Engineer: The target is a bacterial DUF5666 domain-containing protein: MNGKENFKVLTAEVISVSEHPGAAHTIEIKTKGFIGYKNDSLTIDPRCTFYKDDKQPKTIGIVKPGDTIKATYIIHKGIKVAFNIIVMPVRAN

The starting antibody Fv, numbered sequentially along each chain: VH: QVQLVESGPALVKPTQTLTLTCSFSGFSLDDGDYAVSWIRQPPGKALEWLALIESDDSKAYSSSLKTRLTISKDTSKSQVVLTMTNMDPVDTATYYCARIALDTDDDSWYFDLWGRGTLVTVSS VL: QPVLTQPPSASGTPGQRVTISCSGSSSKFGGTPFSWYQQVPGTAPKLLIYGNNKRFSGVPDRFSGSKSATSASLAISGLQSEDEADYYCAAPEDSASNYQVFGGGTKLTVL

The two are predicted to dock like this:
Amino acid sequence: MNGKENFKVLTAEVISVSEHPGAAHTIEIKTKGFIGYKNDSLTIDPRCTFYKDDKQPKTIGIVKPGDTIKATYIIHKGIKVAFNIIVMPVRAN
Amino acid sequence: QVQLVESGPALVKPTQTLTLTCSFSGFSLDDGDYAVSWIRQPPGKALEWLALIESDDSKAYSSSLKTRLTISKDTSKSQVVLTMTNMDPVDTATYYCARIALDTDDDSWYFDLWGRGTLVTVSS
Amino acid sequence: QPVLTQPPSASGTPGQRVTISCSGSSSKFGGTPFSWYQQVPGTAPKLLIYGNNKRFSGVPDRFSGSKSATSASLAISGLQSEDEADYYCAAPEDSASNYQVFGGGTKLTVL
Repeated sequence: MNGKENFKVLTAEVISVSEHPGAAHTIEIKTKGFIGYKNDSLTIDPRCTFYKDDKQPKTIGIVKPGDTIKATYIIHKGIKVAFNIIVMPVRAN
Repeated sequence: QVQLVESGPALVKPTQTLTLTCSFSGFSLDDGDYAVSWIRQPPGKALEWLALIESDDSKAYSSSLKTRLTISKDTSKSQVVLTMTNMDPVDTATYYCARIALDTDDDSWYFDLWGRGTLVTVSS
Repeated sequence: QPVLTQPPSASGTPGQRVTISCSGSSSKFGGTPFSWYQQVPGTAPKLLIYGNNKRFSGVPDRFSGSKSATSASLAISGLQSEDEADYYCAAPEDSASNYQVFGGGTKLTVL
């Protein structure tokens, strides 16, 4: 049986990061919608991987308010569950 | 199959309220990837954007027609409904529903899928 | 009311290059990406160009788009008889008053 999940990708600005000992962590995000910006939430799967510009494995601790992230996620019972988060580089000159 | 199909009356009398239904399949409005919009085109004239609705039930209306328009959705039926009050012969047009896509990488909005349209004639 | 202005008509002969302009005020459209639609009479519009210059899937590469400030242009090179149609530009308004504004349309005749 092919057990592939239907992964989706989004790019968003981080509003806040909530770490919960013994429970799923969450990242509040702001995404551009059709009508203005939308607040949303990512629930972090325990298997979620985190990366930055050096492609070395990181932890959720690299995610800061104001960062732009690219998240790979699924929708489970109406909730976005993230499995990979990349902190995007700041636009340089 | 990904499609949208418009349905509603072909003939409406002046002052009546028009109700149009867009039935869509092959995609969902549940997760915010798409929105659905209504556009009309009077015979021989230009396209005119009317309204849109997105997954979180946020709505936008043409500024010139907003007092006459109401858009709603029923995601369990994969339907979007437009109502337009106080119809007049100048509202005779082909009415389209269309899917809007958004590319967040460059903030582009575009109608990537259109229904075939339904002609509504407003006449006594 | 925001307006996107297109010439009402354009013409060319087979094999020629034709451009169709679309312009609006800088205060309303300076930051928004443009799209272009082809409508063969009696049919629904079809997407040609989005994001100013990106061709939609299946659109021949003789169709191209560009934008300069608040003016967008659709170019059709190697003009063919089947290109005879109405062409509409569209863009959202910067201030979010109208989420899509269509141009008045251009009737292209292939001579």

Analyst: All structures and outcomes here are computed predictions, and none has been measured experimentally.

Engineer: Heavy Leu102, in CDR-H3, rests against target Lys32, Gly33 and Phe34. What would you expect from Leu102Tyr?

Analyst: Expect weaker binding, so the starting design remains the baseline. The variant has no reliable predicted pose. A longer, rigid aromatic side chain may not fit where leucine meets the target loop.

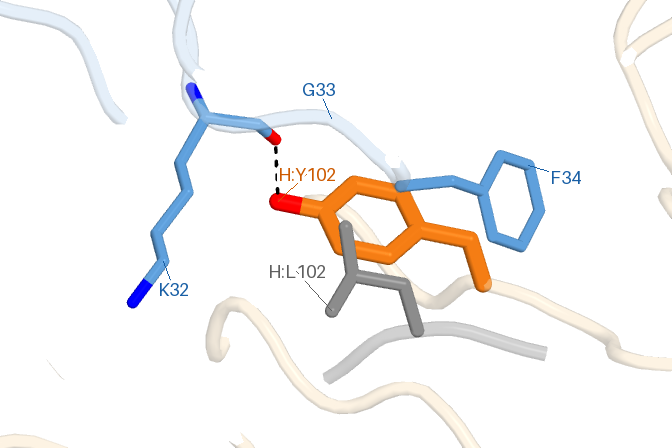
Heavy Leu102Tyr beside target Lys32, Gly33 and Phe34, with the old side chain gray, the new one orange and the target's residues blue. Only one of the repeated predictions is pictured each time, with dashes for its possible hydrogen bonds; the text goes by what most predictions agree on, which may be fewer bonds.

Engineer: Heavy Ser58, in CDR-H2, touches target Ile35 and hydrogen-bonds to target Lys38. Does Ser58Asp hurt binding?

Analyst: No, predicted binding is essentially unchanged, and serine stays. Aspartate keeps the Ile35 contact and makes a salt bridge to Lys38. Heavy Glu54 and Asp56 already pair with that lysine, so another negative charge probably adds little.

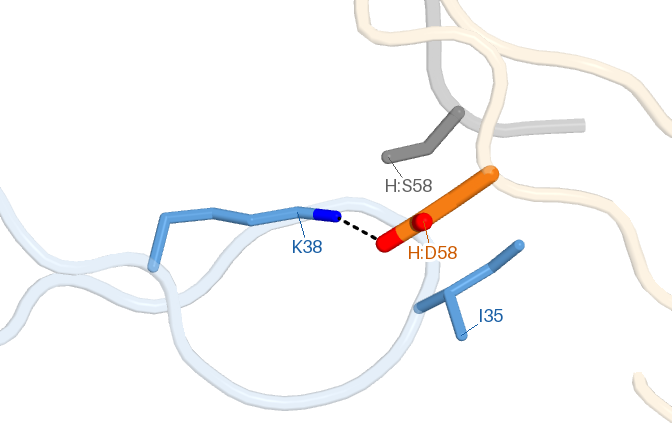
Heavy Ser58Asp with target Ile35 and Lys38.

Engineer: Heavy Ala35, in CDR-H1, lies against target Phe34. Does Ala35Phe gain or lose affinity relative to the baseline?

Analyst: It loses a great deal of predicted affinity and is dropped. No dependable pose emerges, but the likely trouble is crowding: alanine leaves room for the target's ring, which a second ring would compete for.

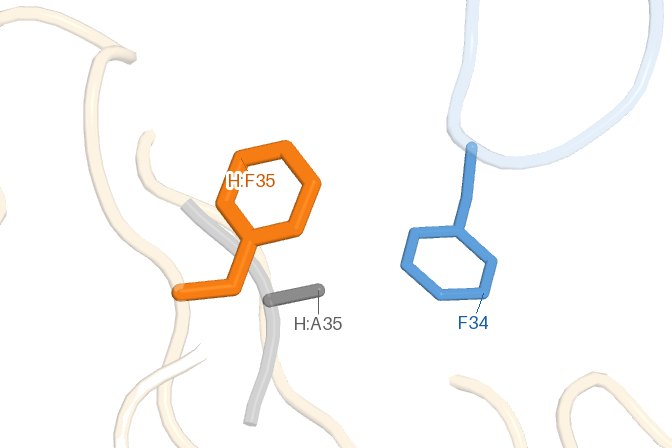
Heavy Ala35Phe with target Phe34.

Engineer: Heavy Asp31, in CDR-H1, forms a salt bridge with target Lys8 and touches target Ile75. Is Asp31His an improvement?

Analyst: No, modelled binding is neither better nor worse, so aspartate stays. Histidine gives up the salt bridge but lies against target Ile75 and Gly78, and its backbone hydrogen-bonds to target Lys80. These contacts may offset the loss.

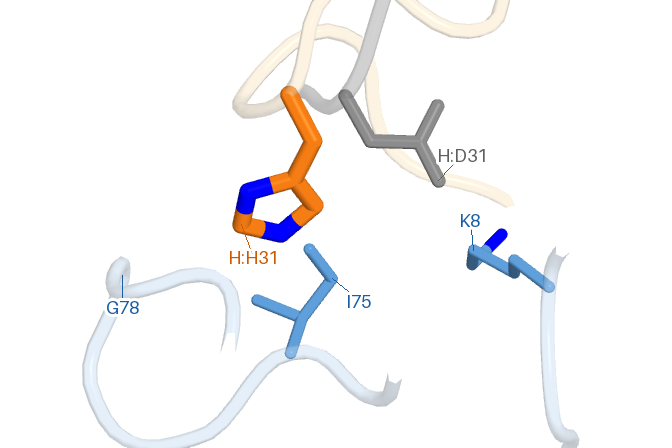
Heavy Asp31His with target Lys8, Ile75 and Gly78.

Engineer: Heavy Tyr34 only grazes target Phe34, while heavy Ala35 sits against it. Should the pair Tyr34Gln and Ala35Met be avoided?

Analyst: Yes, predicted binding drops, and neither is kept. The pose is uncertain and the two effects can't be separated, though methionine, like phenylalanine, may be too large for heavy position 35.

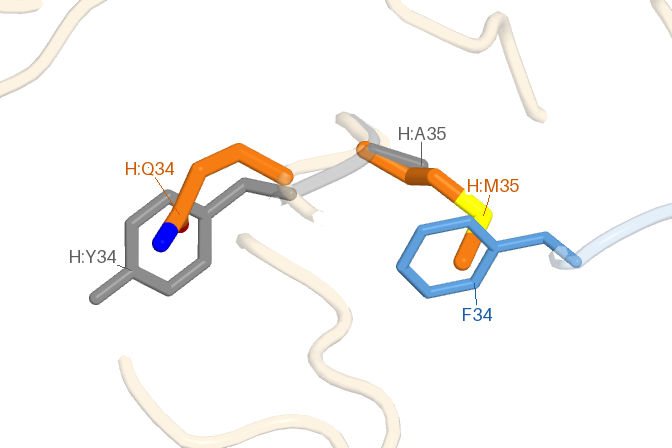
Heavy Tyr34Gln and Ala35Met laid onto the earlier design's pose, with target Phe34.

Engineer: Heavy Ile100, in CDR-H3, also contacts target Phe34. Should I prioritize Ile100Asn?

Analyst: Yes, predicted binding rises, and this becomes the baseline. Asparagine still meets the ring, while heavy Glu54 loses its hydrogen bond to the Phe34 backbone and heavy Ser58 loses contact with target Ile35. The contacts don't explain the gain. Possibly a side chain without isoleucine's early branch fits more easily.

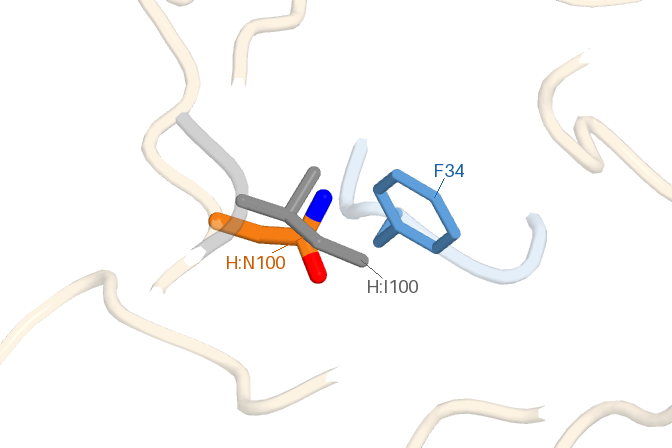
Heavy Ile100Asn with target Phe34.

Engineer: Light Lys28, in CDR-L1, makes no lasting contact with the target. What should I expect from Lys28His?

Analyst: Expect roughly unchanged binding, so the baseline holds. Histidine doesn't engage the target either, which probably explains the lack of effect.

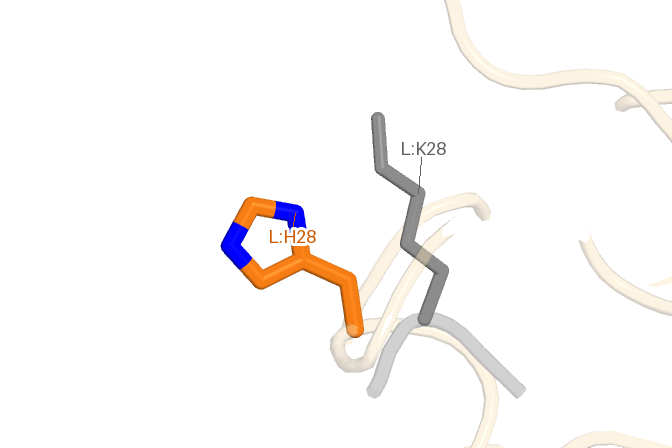
Light Lys28His, with no target residue near enough to draw.

Engineer: Heavy Glu54, in CDR-H2, lies against target Phe34 and Ile35, hydrogen-bonds to the Ile35 backbone and forms a salt bridge with target Lys38. Heavy Asn100 touches Phe34. Does combining Glu54Lys with Asn100Ser hurt?

Analyst: Yes, it badly hurts predicted binding, and both are discarded. There is no trustworthy pose. Placing a positive charge beside Lys38 and removing a hydrogen-bond acceptor is a plausible cause, but serine may contribute too.

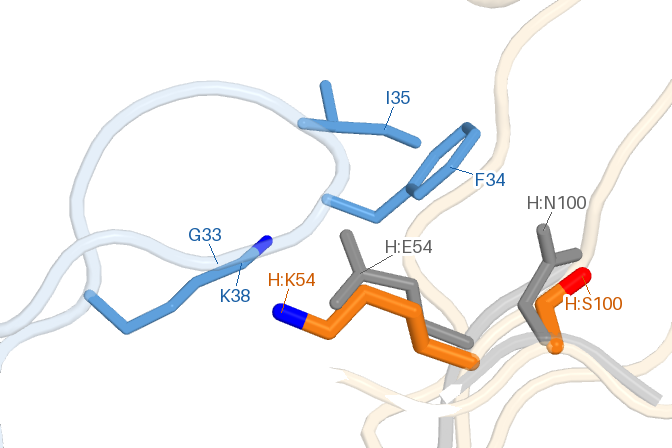
Heavy Glu54Lys and Asn100Ser laid onto the earlier design's pose, with target Gly33, Phe34, Ile35 and Lys38.

Engineer: Light Ser97, in CDR-L3, has no consistent contact with the target. Does Ser97Gly gain or lose affinity?

Analyst: Neither; computed affinity is conserved, and serine stays. Glycine makes no stable contact either, and any added loop flexibility seems to matter little.

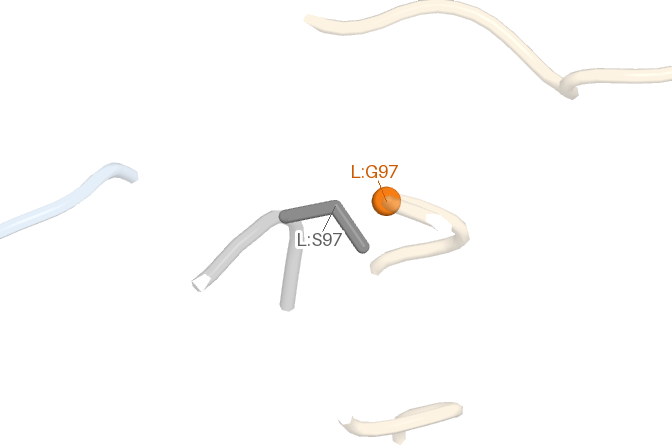
Light Ser97Gly, with the old binder laid onto the new pose and no target residue within drawing range.

Engineer: Heavy Leu52, in CDR-H2, rests on target Ile35. Heavy Asp105, in CDR-H3, hydrogen-bonds to target Thr11 and forms a salt bridge with target Lys70. Do Leu52Ser and Asp105Glu together improve binding?

Analyst: No, they are a predicted regression, and the baseline stands. The pose is unreliable. Glutamate preserves the charge, whereas serine removes much of the hydrophobic surface facing Ile35. That makes Leu52Ser the likelier cause, though this round doesn't isolate it.

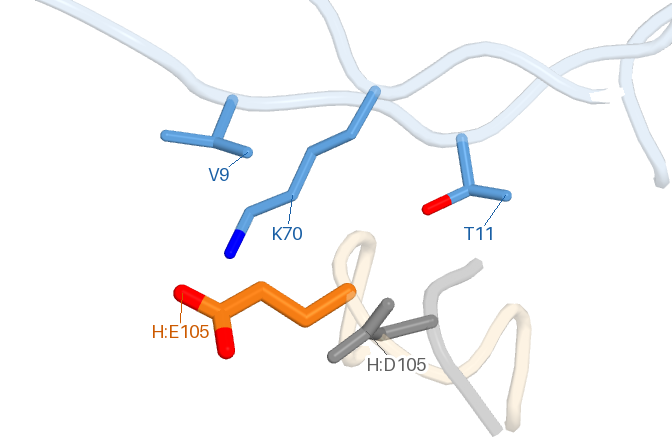
Heavy Asp105Glu with target Val9, Thr11 and Lys70.

Engineer: Heavy Asp56, in CDR-H2, forms a salt bridge with target Lys38. Should Asp56Ile be avoided?

Analyst: Yes, modelled binding drops, so aspartate stays. Isoleucine finds no stable partner, and heavy Glu54 loses its packing against target Ile35. Removing this existing charge pair appears costly, even though adding one at heavy position 58 brings no predicted benefit.

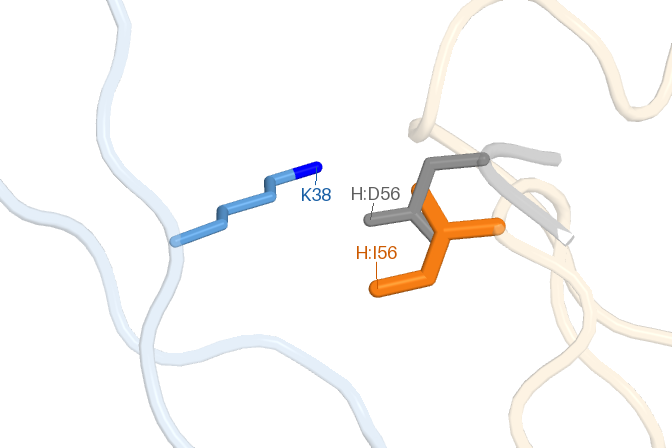
Heavy Asp56Ile with target Lys38.

Engineer: Heavy Asp107, in CDR-H3, lies against target Lys32. Is Asp107Glu worth prioritizing?

Analyst: Yes, predicted binding rises, and it joins the baseline. Glutamate keeps the Lys32 contact and also reaches target Tyr37, packing against it and forming a hydrogen bond. The extra methylene probably supplies useful reach while retaining a charge suited to the nearby lysine.

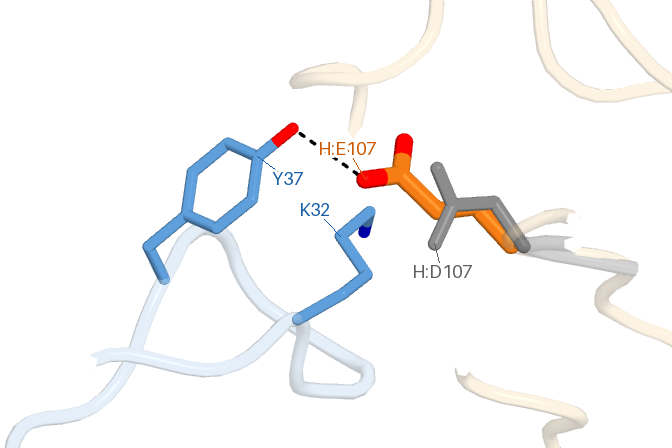
Heavy Asp107Glu with target Lys32 and Tyr37.

Engineer: Heavy Asp31 still pairs with target Lys8 and touches target Ile75. What would you expect from Asp31Gln?

Analyst: Expect weaker binding; the mutation is left out. Glutamine merely brushes target Ile75, Gly78 and Lys80. Heavy Asp105 also loses its salt bridge to target Lys70, and heavy Glu107 its packing on target Tyr37. Unlike histidine, glutamine seems to offer little in exchange for the Lys8 pairing.

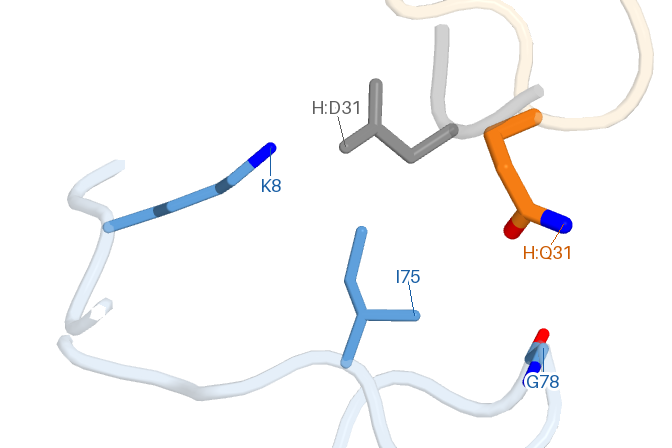
Heavy Asp31Gln with target Lys8, Ile75 and Gly78.

Engineer: Heavy Trp109, in CDR-H3, sits against target Phe34. Does Trp109Thr hurt binding?

Analyst: No, it is predicted to help, and it enters the baseline. The much smaller threonine still contacts Phe34. No new contact accounts for the gain, but less bulk may let the target's ring settle more comfortably.

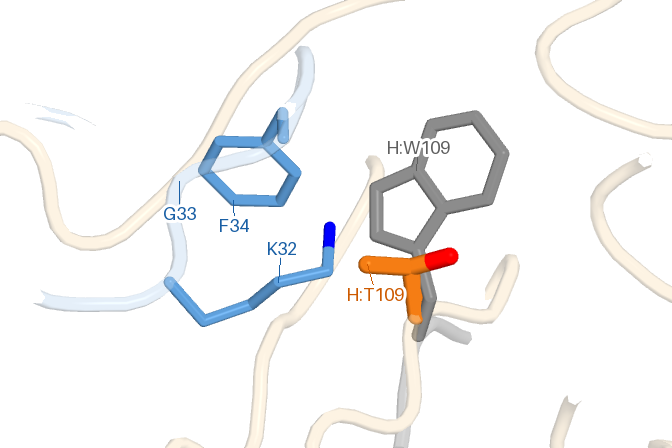
Heavy Trp109Thr with target Lys32, Gly33 and Phe34.

Engineer: Heavy Gly32, in CDR-H1, barely reaches target Phe34, and heavy Asp105 hydrogen-bonds to target Thr11. Does Gly32Pro with Asp105Glu gain or lose affinity?

Analyst: It gains predicted affinity, and both mutations are carried forward. Proline still only skims Phe34. Glutamate lies against target Val9 and Lys70, forms a salt bridge with that lysine and hydrogen-bonds to Thr11 through its own backbone. Heavy Thr104 now touches target Leu10, hydrogen-bonds to the Val9 backbone and pairs backbone to backbone with Thr11. Meanwhile, heavy Asp31 lets go of target Lys8 and Ile75, and heavy Leu102 leaves target Lys32.

CDR-H3's closer fit along the target strand may outweigh those losses, and proline may stiffen CDR-H1. Neither mutation can take sole credit, but Asp105Glu evidently can be accommodated, which adds to the suspicion about Leu52Ser.

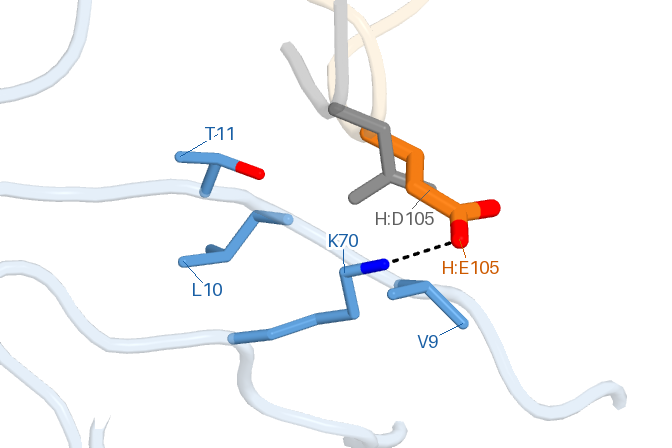
Heavy Asp105Glu with target Val9, Leu10, Thr11 and Lys70, the old binder laid onto the new pose.

Engineer: Heavy Val36, in CDR-H1, has no persistent target contact. Is Val36Leu an improvement?

Analyst: No, predicted binding is about the same, so valine stays. Leucine doesn't engage the target either. Heavy Glu54 regains its hydrogen bond to the backbone of target Phe34, apparently without net benefit.

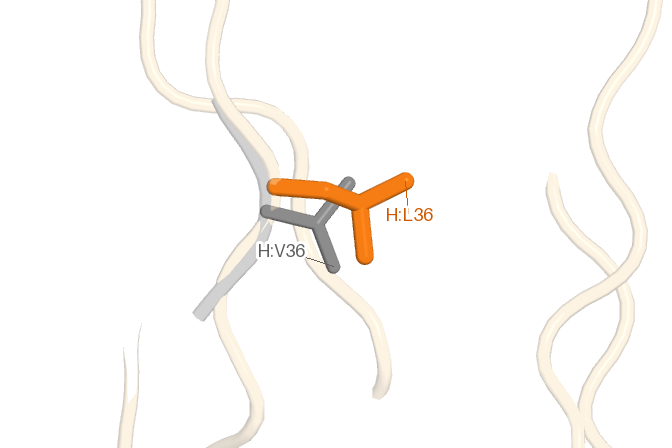
Heavy Val36Leu, with no target residue close enough to show.

Engineer: Heavy Asp30, in CDR-H1, and light Gly31, in CDR-L1, both lack regular contact with the target. Should heavy Asp30Thr with light Gly31Asn be avoided?

Analyst: Not necessarily; the pair is predicted to be neutral, and the baseline is unchanged. Neither new residue takes hold of the target, which is probably why.

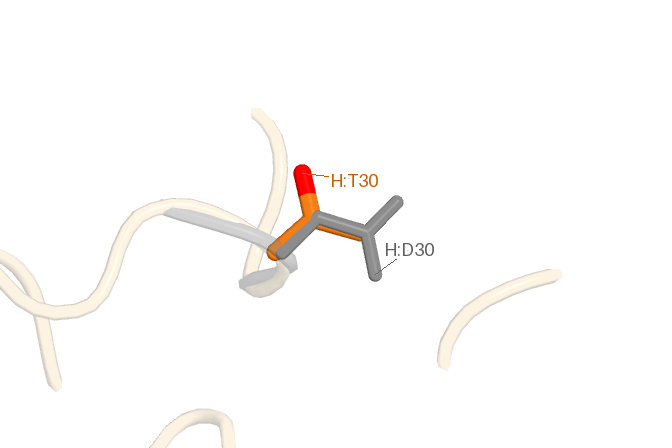
Heavy Asp30Thr, with no target residue near enough to draw.

Engineer: Which design is best overall?

Analyst: The one carrying heavy Gly32Pro, Ile100Asn, Asp105Glu, Asp107Glu and Trp109Thr. It is predicted to bind far better than the start, with a confidently modelled interface.

Its sequence is: VH: QVQLVESGPALVKPTQTLTLTCSFSGFSLDDPDYAVSWIRQPPGKALEWLALIESDDSKAYSSSLKTRLTISKDTSKSQVVLTMTNMDPVDTATYYCARNALDTEDESTYFDLWGRGTLVTVSS VL: QPVLTQPPSASGTPGQRVTISCSGSSSKFGGTPFSWYQQVPGTAPKLLIYGNNKRFSGVPDRFSGSKSATSASLAISGLQSEDEADYYCAAPEDSASNYQVFGGGTKLTVL

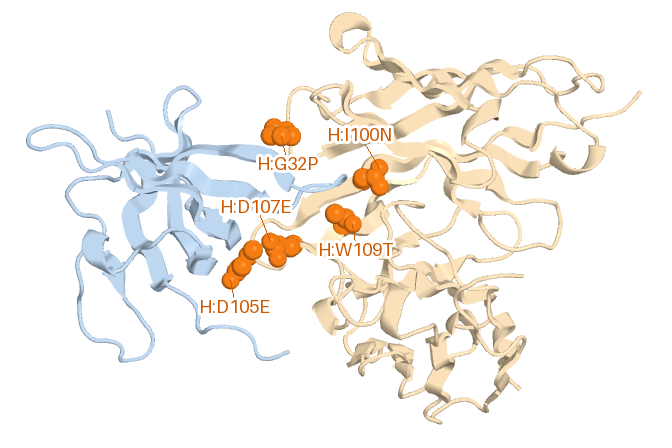
The whole final complex, with the target pale blue, the binder pale orange and the side chains that differ from the start as orange spheres.

Engineer: What does this target want from a binder?

Analyst: The predictions favor a close but uncrowded fit around the loop bearing target Phe34 and Ile35. Phe34 meets heavy Ala35, Leu52, Glu54, Asn100, Leu102 and Thr109, plus light Tyr99. Modest side chains suit it: alanine at heavy 35, asparagine at 100, leucine at 102 and threonine at 109. Heavy Leu52 and Ala60 give Ile35 a hydrophobic surface.

They also favor acidic partners for the target's lysines. Heavy Glu54 and Asp56 pair with Lys38, supported by a hydrogen bond from heavy Ser58. Heavy Glu105 pairs with Lys70, and with heavy Thr104 it holds the target strand from Val9 to Thr11, partly through backbone hydrogen bonds. Glutamate is also preferred at heavy 107, where it ends up against target Thr11 and Lys32 rather than Tyr37.

The predictions argue against aromatic bulk at heavy 35, 102 and 109, a hydrophobic replacement for heavy Asp56, and glutamine at heavy 31. Reversing the charge of heavy Glu54 or shrinking heavy Leu52 also looks unfavorable, though both appear only in paired mutations. More negative charge beside target Lys38, and the changes tried at positions that don't touch the target, offer no predicted gain.